# Reshaping a nanobody interface against extensin

The target was extensin from Betaproteobacteria: MKYFTLLQTLPEGRIYQTDLTPVVQFQDWLDDFEELLRQSPRFATVCTPMRLDKSPEQRTADRKLYLDWIRAHQPQLDAQCAAMLMVEPDPEIFAELQQQSSKLAVSLNVRYTLARTQDEALQLAAQALKQQFGA

The starting nanobody, numbered sequentially like the target, was: EVQLVESGGGVVQPGGSLRLSCAASGFRFSIYTMSWVRQAPGKGPEWVSSIHGFSGTILYADSVKGRFTISRDNSKNTLYLQMNSLRPEDTALYYCARDLGHFFLSDIDVSSQGTLVTVSS

In silico complex, binder last:
């Protein structure tokens, strides 16, 4: 997988890092995510950075692809993905994301958890794996 | 109160130039992606250019690439659009807009009223 990197292996599952910044064709990232679903029965992801240097039209197109893909894979994600962490280190942008998170979750049918730092994201991911897949 | 106030529109002949300005207030200008959008009469909005607040990355629509230059001055909370080699099809209401440039947020949450640019012989 080109866009997902294994960060940790825990008894409860694996934590992968992903970065959308180098992704030119968003479908390539989704193909890698589908491969992740085939390879890893229990996982969480950490996505950094969250800001994209793309036009509004391209971001809208990519969001539609993402939303359609999530809906198509919802049973696998529910069974296998304990959390999708998004890291945002800027406190003002973090506050904006936090304020809009309920609207975004409903509107985009996306489940995500916010973190301020990479270390916090790893701790939250480990927590989520233990909660969902622990003994 | 968040405000965006644009200026610099007018009437110009084909091949001419104009420089648009957008003065921002009421928010941390430097962290937002700033965009120029135009709307020709009877048409929907068309994105023209963006300059990202975090990375500084600049993007242009194909229709303006090589002719328009976006810039910002964070010390003056001001966004600019230098428009060169203007064509009749550039005639539109031009407005500036802000967004966070974030994958999961709405793109534009505040925009200005607009300034008219007319390119005609």
């Amino acid at each position: 997988m080109k866009y997902f990197t294994l960060l940790q292996t825990l008894p409860e599952g694996r934590i992968y890092q992903t970065d959308l910044t180098p992704v030119v064709q968003f479908q390539d990232w989704l193909d890698d995510f589908e491969e992740l679903l085939r390879q890893s029965p229990r996982f969480a992801t950490v996505c950094t950075p969250m800001r994209l240097d793309k036009s509004p039209e391209q971001r809208t197109a990519d969001r539609k692809l993402y939303l359609d893909w999530i809906r198509a894979h919802q049973p696998q994600l529910d069974a296998q993905c304990a959390a999708m962490l998004m890291v945002e280190p800027d406190p003002e942008i973090f506050a904006e994301l936090q304020q809009q998170s309920s609207k975004l979750a409903v509107s985009l049918n996306v489940r995500y958890t916010l973190a301020r730092t990479q270390d916090e994201a790893l701790q939250l991911a480990a927590q989520a794996l233990k909660q969902q897949f622990g003994a | 109160e968040v405000q965006l106030v644009e200026s610099g529109g007018g009437v110009v002949q084909p091949g001419g130039s104009l420089r648009l300005s957008c003065a921002a207030s009421g928010f941390r200008f430097s962290i937002y992606t700033m965009s120029w959008v135009r709307q020709a009469p009877g048409k929907g909005p068309e994105w023209v250019s963006s300059i990202h607040g975090f990375s500084g990355t600049i993007l242009y629509a194909d229709s303006v690439k090589g002719r328009f230059t976006i810039s910002r001055d964070n010390s003056k909370n001001t966004l600019y659009l230098q428009m060169n080699s203007l064509r009749p099809e550039d005639t539109a209401l031009y407005y500036c807009a802000r967004d966070l440039g974030h994958f999961f947020l709405s793109d534009i949450d505040v925009s200005s009223q607009g300034t008219l640019v007319t390119v005609s012989s």

All structures and binding effects here were computed predictions, and none was measured experimentally.

## The central loop and the rim around it

The first mutant made the replacements F54N+F103W in the starting nanobody. Binder F54 had rested against target R51, while binder F103 sat among target L20, F26, L52, D62, R63 and Y66. Introducing the pair was predicted to leave binding about the same.

Binder N54 only grazed target R51. Binder W103 kept target L20, F26 and L52 and traded its other partners for M50, suggesting that this largely hydrophobic pocket could accept another aromatic ring. The template, meaning the best design so far, changed only when a mutant improved on it, so it remained the starting nanobody.

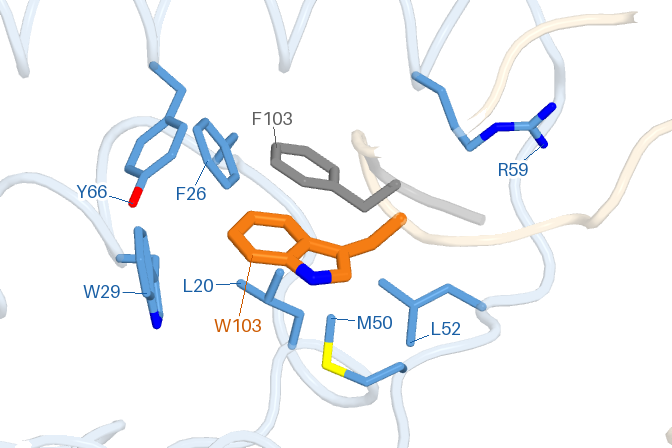
Binder F103W is shown near target L20, F26, M50 and L52, with the old side chain gray, the new one orange and target residues blue. In every panel, a dashed line is a polar contact in that particular model; the text counts only contacts that most of the models share.

In R28Y+H102Y, binder R28 had formed salt bridges with target D90 and E92, and binder H102 had touched target M50 and L97. Against the template, the mutant was predicted to bind more weakly. It could not be placed reliably on the target, although removing a positive charge beside two acids was one plausible cost.

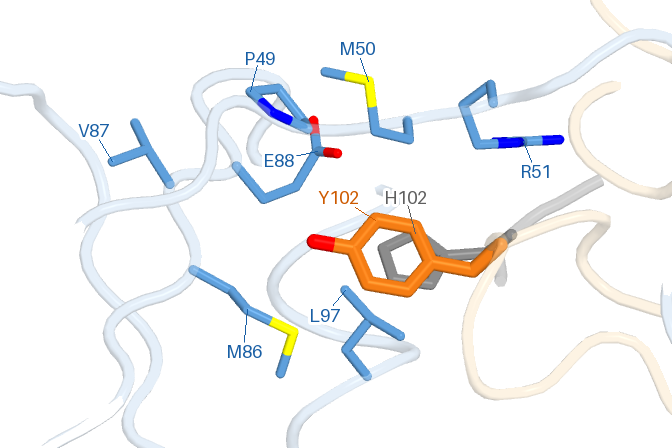
Binder H102Y is shown with target M50, M86 and L97.

Next came F104V+S106R. Binder F104 had lain against target M50, Y66 and M86, whereas binder S106 only brushed target Q100. Predicted affinity came out essentially flat.

Binder V104 kept target M50 and M86 and exchanged Y66 for L104, so a smaller hydrophobic side chain seemed adequate in this setting. Binder R106 still made only glancing contact with target Q100. Neither replacement was kept.

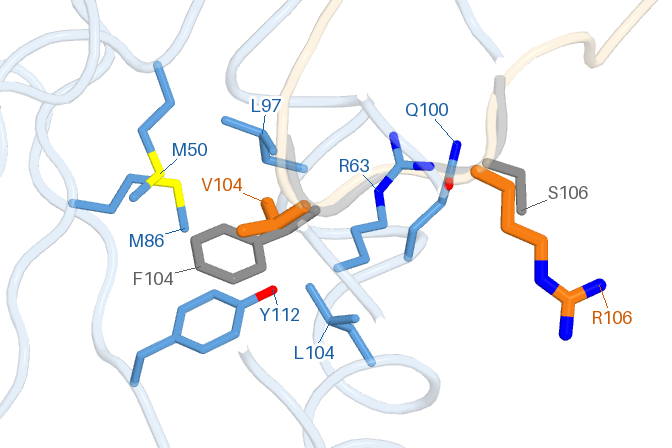
Binder F104V+S106R is shown with target M50, M86, Q100 and L104.

The I31H+S55H mutant altered binder I31, which had touched target I93 and hydrogen-bonded through its backbone to target R51, and binder S55, a hydrogen-bond partner of target D53. The predicted call was reduced binding. No dependable pose emerged, so the idea that histidine could not reproduce the small serine's bond remained a guess.

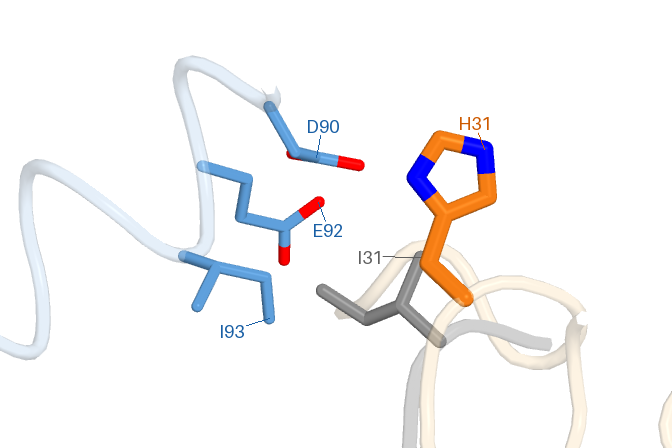
Binder I31H is shown with target D90, E92 and I93.

## Along the target's 50–55 loop and beside it

In T57N+G101E, binder T57 had touched and hydrogen-bonded to target D53, and binder G101 had shared a backbone hydrogen bond with target L52. This mutant was dropped, with weaker binding predicted. Its contacts were uncertain, but a new glutamate near target D53 might have met charge repulsion.

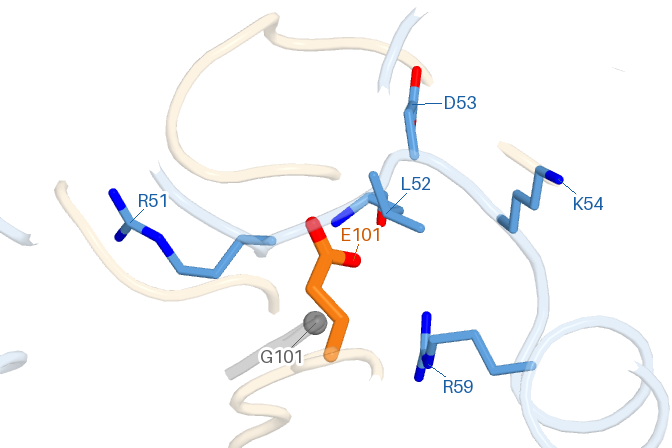
Binder G101E is shown with target R51, L52, D53 and R59.

The S50R+F103N mutant paired a peripheral position with a central one. Binder S50 had scarcely reached target P56, while binder F103 occupied the pocket lined by target L20, F26, L52 and Y66. Introducing these replacements was predicted to lower binding.

The model settled on no convincing arrangement. A small polar asparagine would probably have filled the pocket poorly, though the bulky arginine could also have contributed.

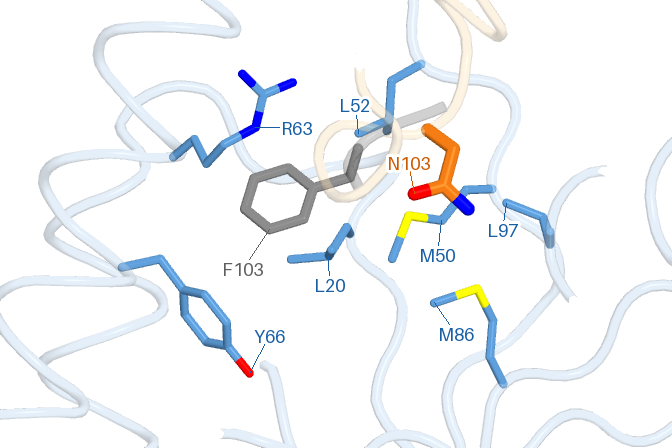
Binder F103N is shown with target L20, L52, R63 and Y66.

With F54Q+T57W, the contacts at stake were those of binder F54 with target R51 and binder T57 with target D53. Compared with the template, the mutant was expected to bind more weakly. Its placement was too uncertain to explain why, although tryptophan may have been too large for the threonine's site.

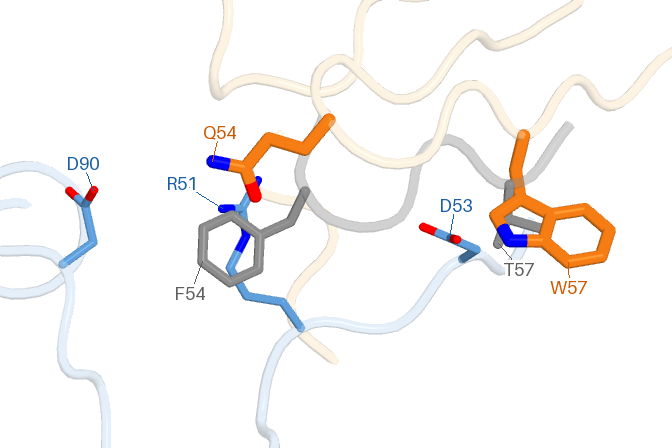
Binder F54Q+T57W is shown with target R51, D53 and D90.

In S55F+L100A, binder S55 had hydrogen-bonded to target D53. Binder L100 had leaned on target I93 and E96, with its backbone bonded to target R51. Predicted affinity went sharply down.

There was no trustworthy pose to inspect. On chemical grounds, phenylalanine removed a hydrogen-bonding hydroxyl and alanine removed packing surface, and either could have mattered.

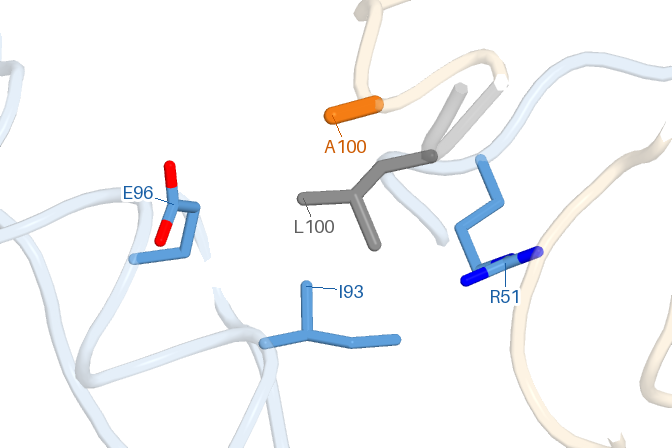
Binder L100A, laid onto the template's pose, is shown with target R51, I93 and E96.

The next mutant was Y32K+G101N. Binder Y32 had no consistent target contact, and binder G101 had only its backbone bond to target L52. The predicted call was greatly enhanced binding, and this mutant became the template.

Binder K32 formed salt bridges with target D90 and E92. Binder N101 lay against target R51 and hydrogen-bonded to target D53 and the L52 backbone. Elsewhere, binder R98 gained a salt bridge to target E92, while binder R28 lost its bridge to target D90 and binder F54 left target R51. Both charge matching and added hydrogen bonding probably helped, but their shares could not be separated.

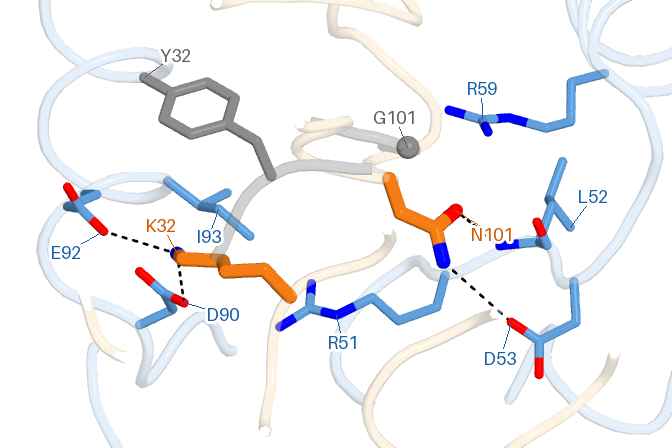
Binder Y32K+G101N is shown with target R51, L52, D53, D90 and E92.

On this template, T57Y+L59F replaced binder T57, which touched target D53, and binder L59, which touched target K54. The mutant was discarded, as its predicted binding was far worse.

Binder Y57 still met target D53, and binder F59 spread across target D53, K54 and S55, while binder N101 lost target R51. These contacts did not readily explain so large a decline, a reminder that touching more residues need not mean a better fit.

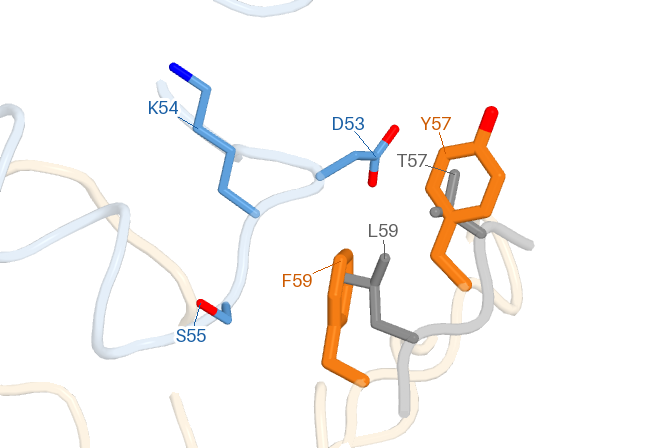
Binder T57Y+L59F is shown with target D53, K54 and S55.

## The hydrophobic pocket and its neighbors

In H52Q+F103E, binder H52 had touched and hydrogen-bonded to target D53. Binder F103 had filled the pocket around target L20, F26, M50, L52 and Y66. Introducing the pair was predicted to weaken binding.

Binder Q52 bonded to the target L52 backbone instead. Binder E103 found a salt bridge with target K54, but lost target Y66 and sat near the like-charged target D62. The salt bridges of binder K32 and R98 also vanished as binder R28 took over their partners. Placing a carboxylate among hydrophobic residues probably cost more than its new bridge repaid.

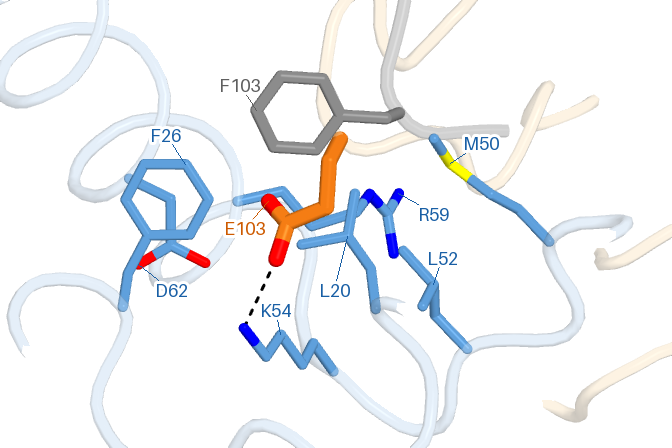
Binder F103E is shown with target L20, F26, K54 and D62.

The H102N+F104A mutant changed the rings on either side of binder F103. Binder H102 had contacted target M50, I93 and L97, and binder F104 by now reached target M50, Y66, M86, L104, L108 and Y112. Set beside the template, the mutant was predicted to bind far more weakly.

Binder N102 retained target M50 and L97, but binder A104 hardly reached the surface. Binder K32 and R98 again lost their salt bridges. Since valine had been tolerated at binder position 104 earlier, the likely problem there was too little hydrophobic bulk, though H102N may have shared the blame.

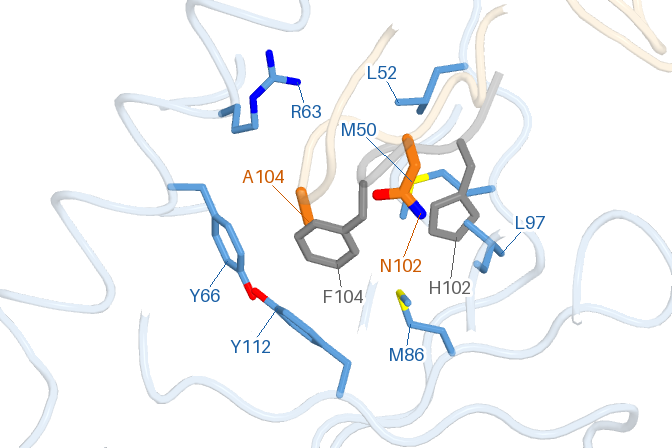
Binder H102N+F104A is shown with target M50, Y66, M86, L97 and Y112.

## The target's acidic patch, adjoining helix and D53

In I31T+F54Y, binder I31 had only skimmed target D90, and binder F54 no longer had a steady partner. Predicted affinity went up, and both replacements entered the template.

Binder T31 remained marginal, whereas binder Y54 hydrogen-bonded to target D90 and binder K32 settled against target E92. The added tyrosine hydroxyl offered a plausible explanation, although it was not tested alone.

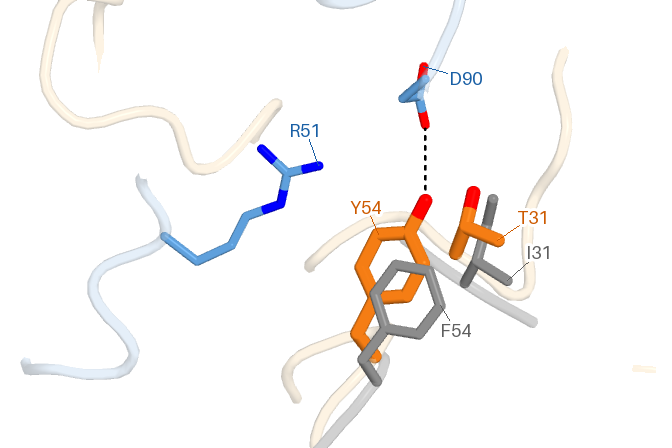
Binder I31T+F54Y is shown with target R51 and D90.

Next was S55L+L105Y. Binder S55 had hydrogen-bonded to target D53, and binder L105 had rested on target E96 and L97, with a backbone bond to target R63. The predicted call was greatly reduced binding.

Binder Y105 kept that bond and reached target M86, L97, Q100, S101 and L104. However, binder L55 had no stable contact, binder N101 lost its bond to target D53, and binder F103 lost its backbone bond to target M50. Broader packing apparently failed to make up for the disrupted hydrogen bonds.

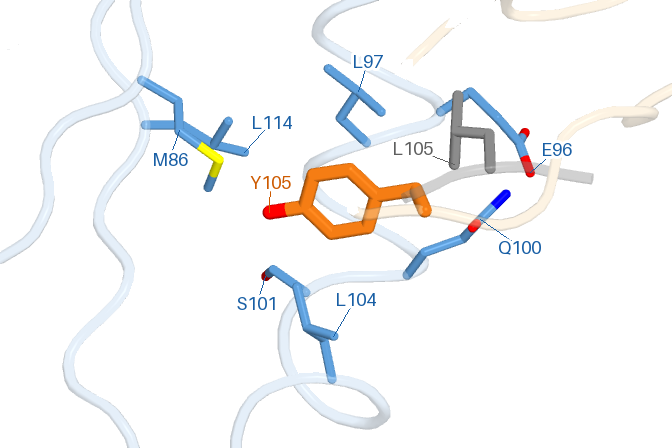
Binder L105Y is shown with target M86, E96, L97, Q100 and L104.

In K32D+N101S, binder K32 had bridged to target D90 and E92, and binder N101 had engaged target R51, L52 and D53. This mutant was set aside, with far poorer binding predicted.

Binder D32 now lay near the like charge of target E92. Binder S101 bonded to the target L52 backbone but no longer engaged target R51 or D53. Repulsion and the serine's shorter reach were both likely costs.

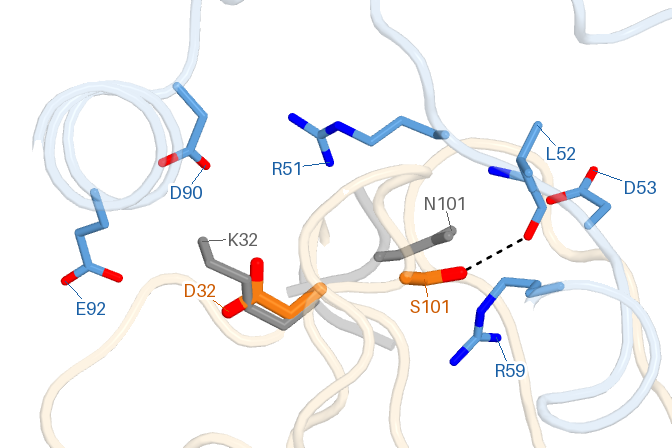
Binder K32D+N101S is shown with target R51, L52, D53, D90 and E92.

The K32Y+N101G mutant restored the starting residues at the same positions, where lysine had paired with target D90 and E92 and asparagine had held target R51, L52 and D53. Introducing it was predicted to lower binding greatly.

Binder Y32 merely brushed target E92 and E96, and binder G101 made only a backbone bond to target L52. Binder H102 and F104 also lost some hydrophobic contacts. No repelling charge had been added, which suggested that the K32 and N101 pair contributed favorable interactions of its own.

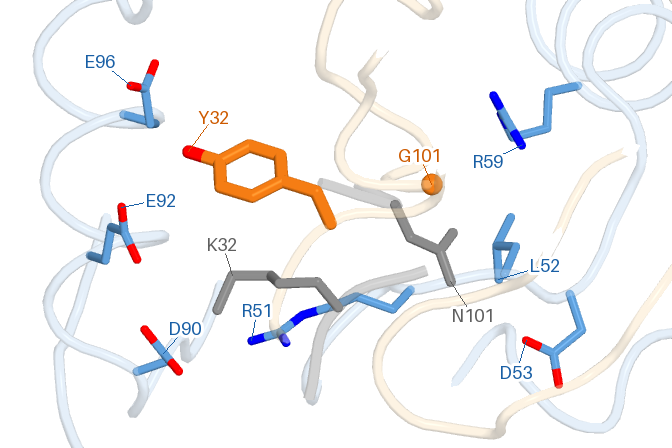
Binder K32Y+N101G is shown with target L52, D53, D90, E92 and E96.

In H52F+L100R, binder H52 had touched and hydrogen-bonded to target D53, and binder L100 had lain against target I93 and E96. Relative to the template, the mutant was predicted to bind more tightly, and it was carried forward.

Binder F52 gave up the hydrogen bond but lay across target D53 and K54. Binder R100 stayed against target E96 and added a salt bridge to it, although binder D109 also came near that acid. Arginine plausibly suited the site because its long chain preserved some packing while its tip matched the charge, but the phenylalanine may have helped too.

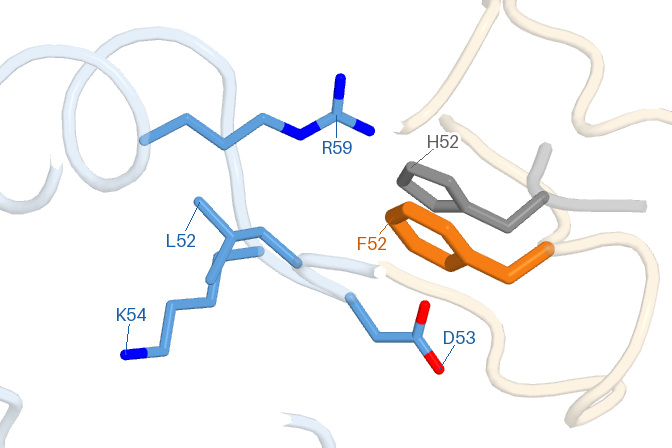
Binder H52F is shown with target L52, D53, K54 and R59.

## The whole interface

The best design overall carried I31T+Y32K+H52F+F54Y+L100R+G101N. It was predicted to bind far better than the starting nanobody, and its interface was modelled with confidence.

Its sequence was: EVQLVESGGGVVQPGGSLRLSCAASGFRFSTKTMSWVRQAPGKGPEWVSSIFGYSGTILYADSVKGRFTISRDNSKNTLYLQMNSLRPEDTALYYCARDRNHFFLSDIDVSSQGTLVTVSS

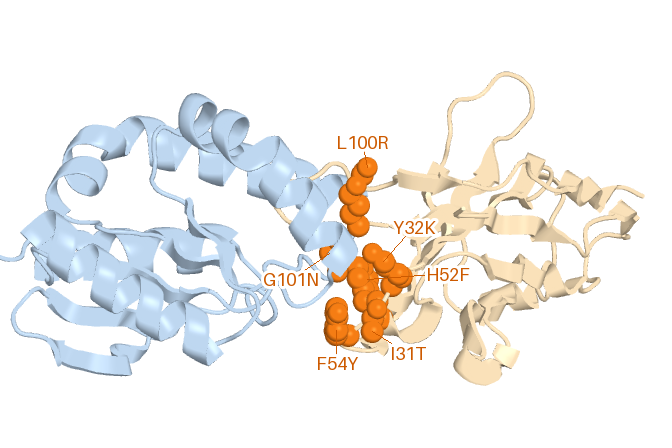
The final complex is shown with the target pale blue, the binder pale orange and the side chains that differ from the start as orange spheres.

The predictions favored a hydrophobic center at binder positions 102–105. Binder F103 occupied the pocket of target L20, F26, M50, L52 and Y66, and binder F104 covered the neighboring surface around target M86, L104, L108 and Y112. Binder H102 and L105 both met target L97. Position 103 appeared to need an aromatic ring, and position 104 a hydrophobic side chain larger than alanine.

Around that center, the predictions favored complementary charges. Binder K32, R98 and R100 faced the acidic target D90, E92 and E96, while binder D99 and D107 paired with the basic patch of target R59 and R63. Target D53 was best served by compact hydrogen-bonding partners, binder S55 and N101, with binder F52 alongside. Binder Y54 ended up against target R51 instead of bonded to target D90, so its role was less certain.

The predictions disfavored mutants with acids at binder positions 32, 101 or 103, bulky side chains at 55 or 57, or much smaller ones at 100, 103 or 104, apart from the tolerated valine at 104. Because the replacements all came in pairs, each of these single-position preferences remained an inference.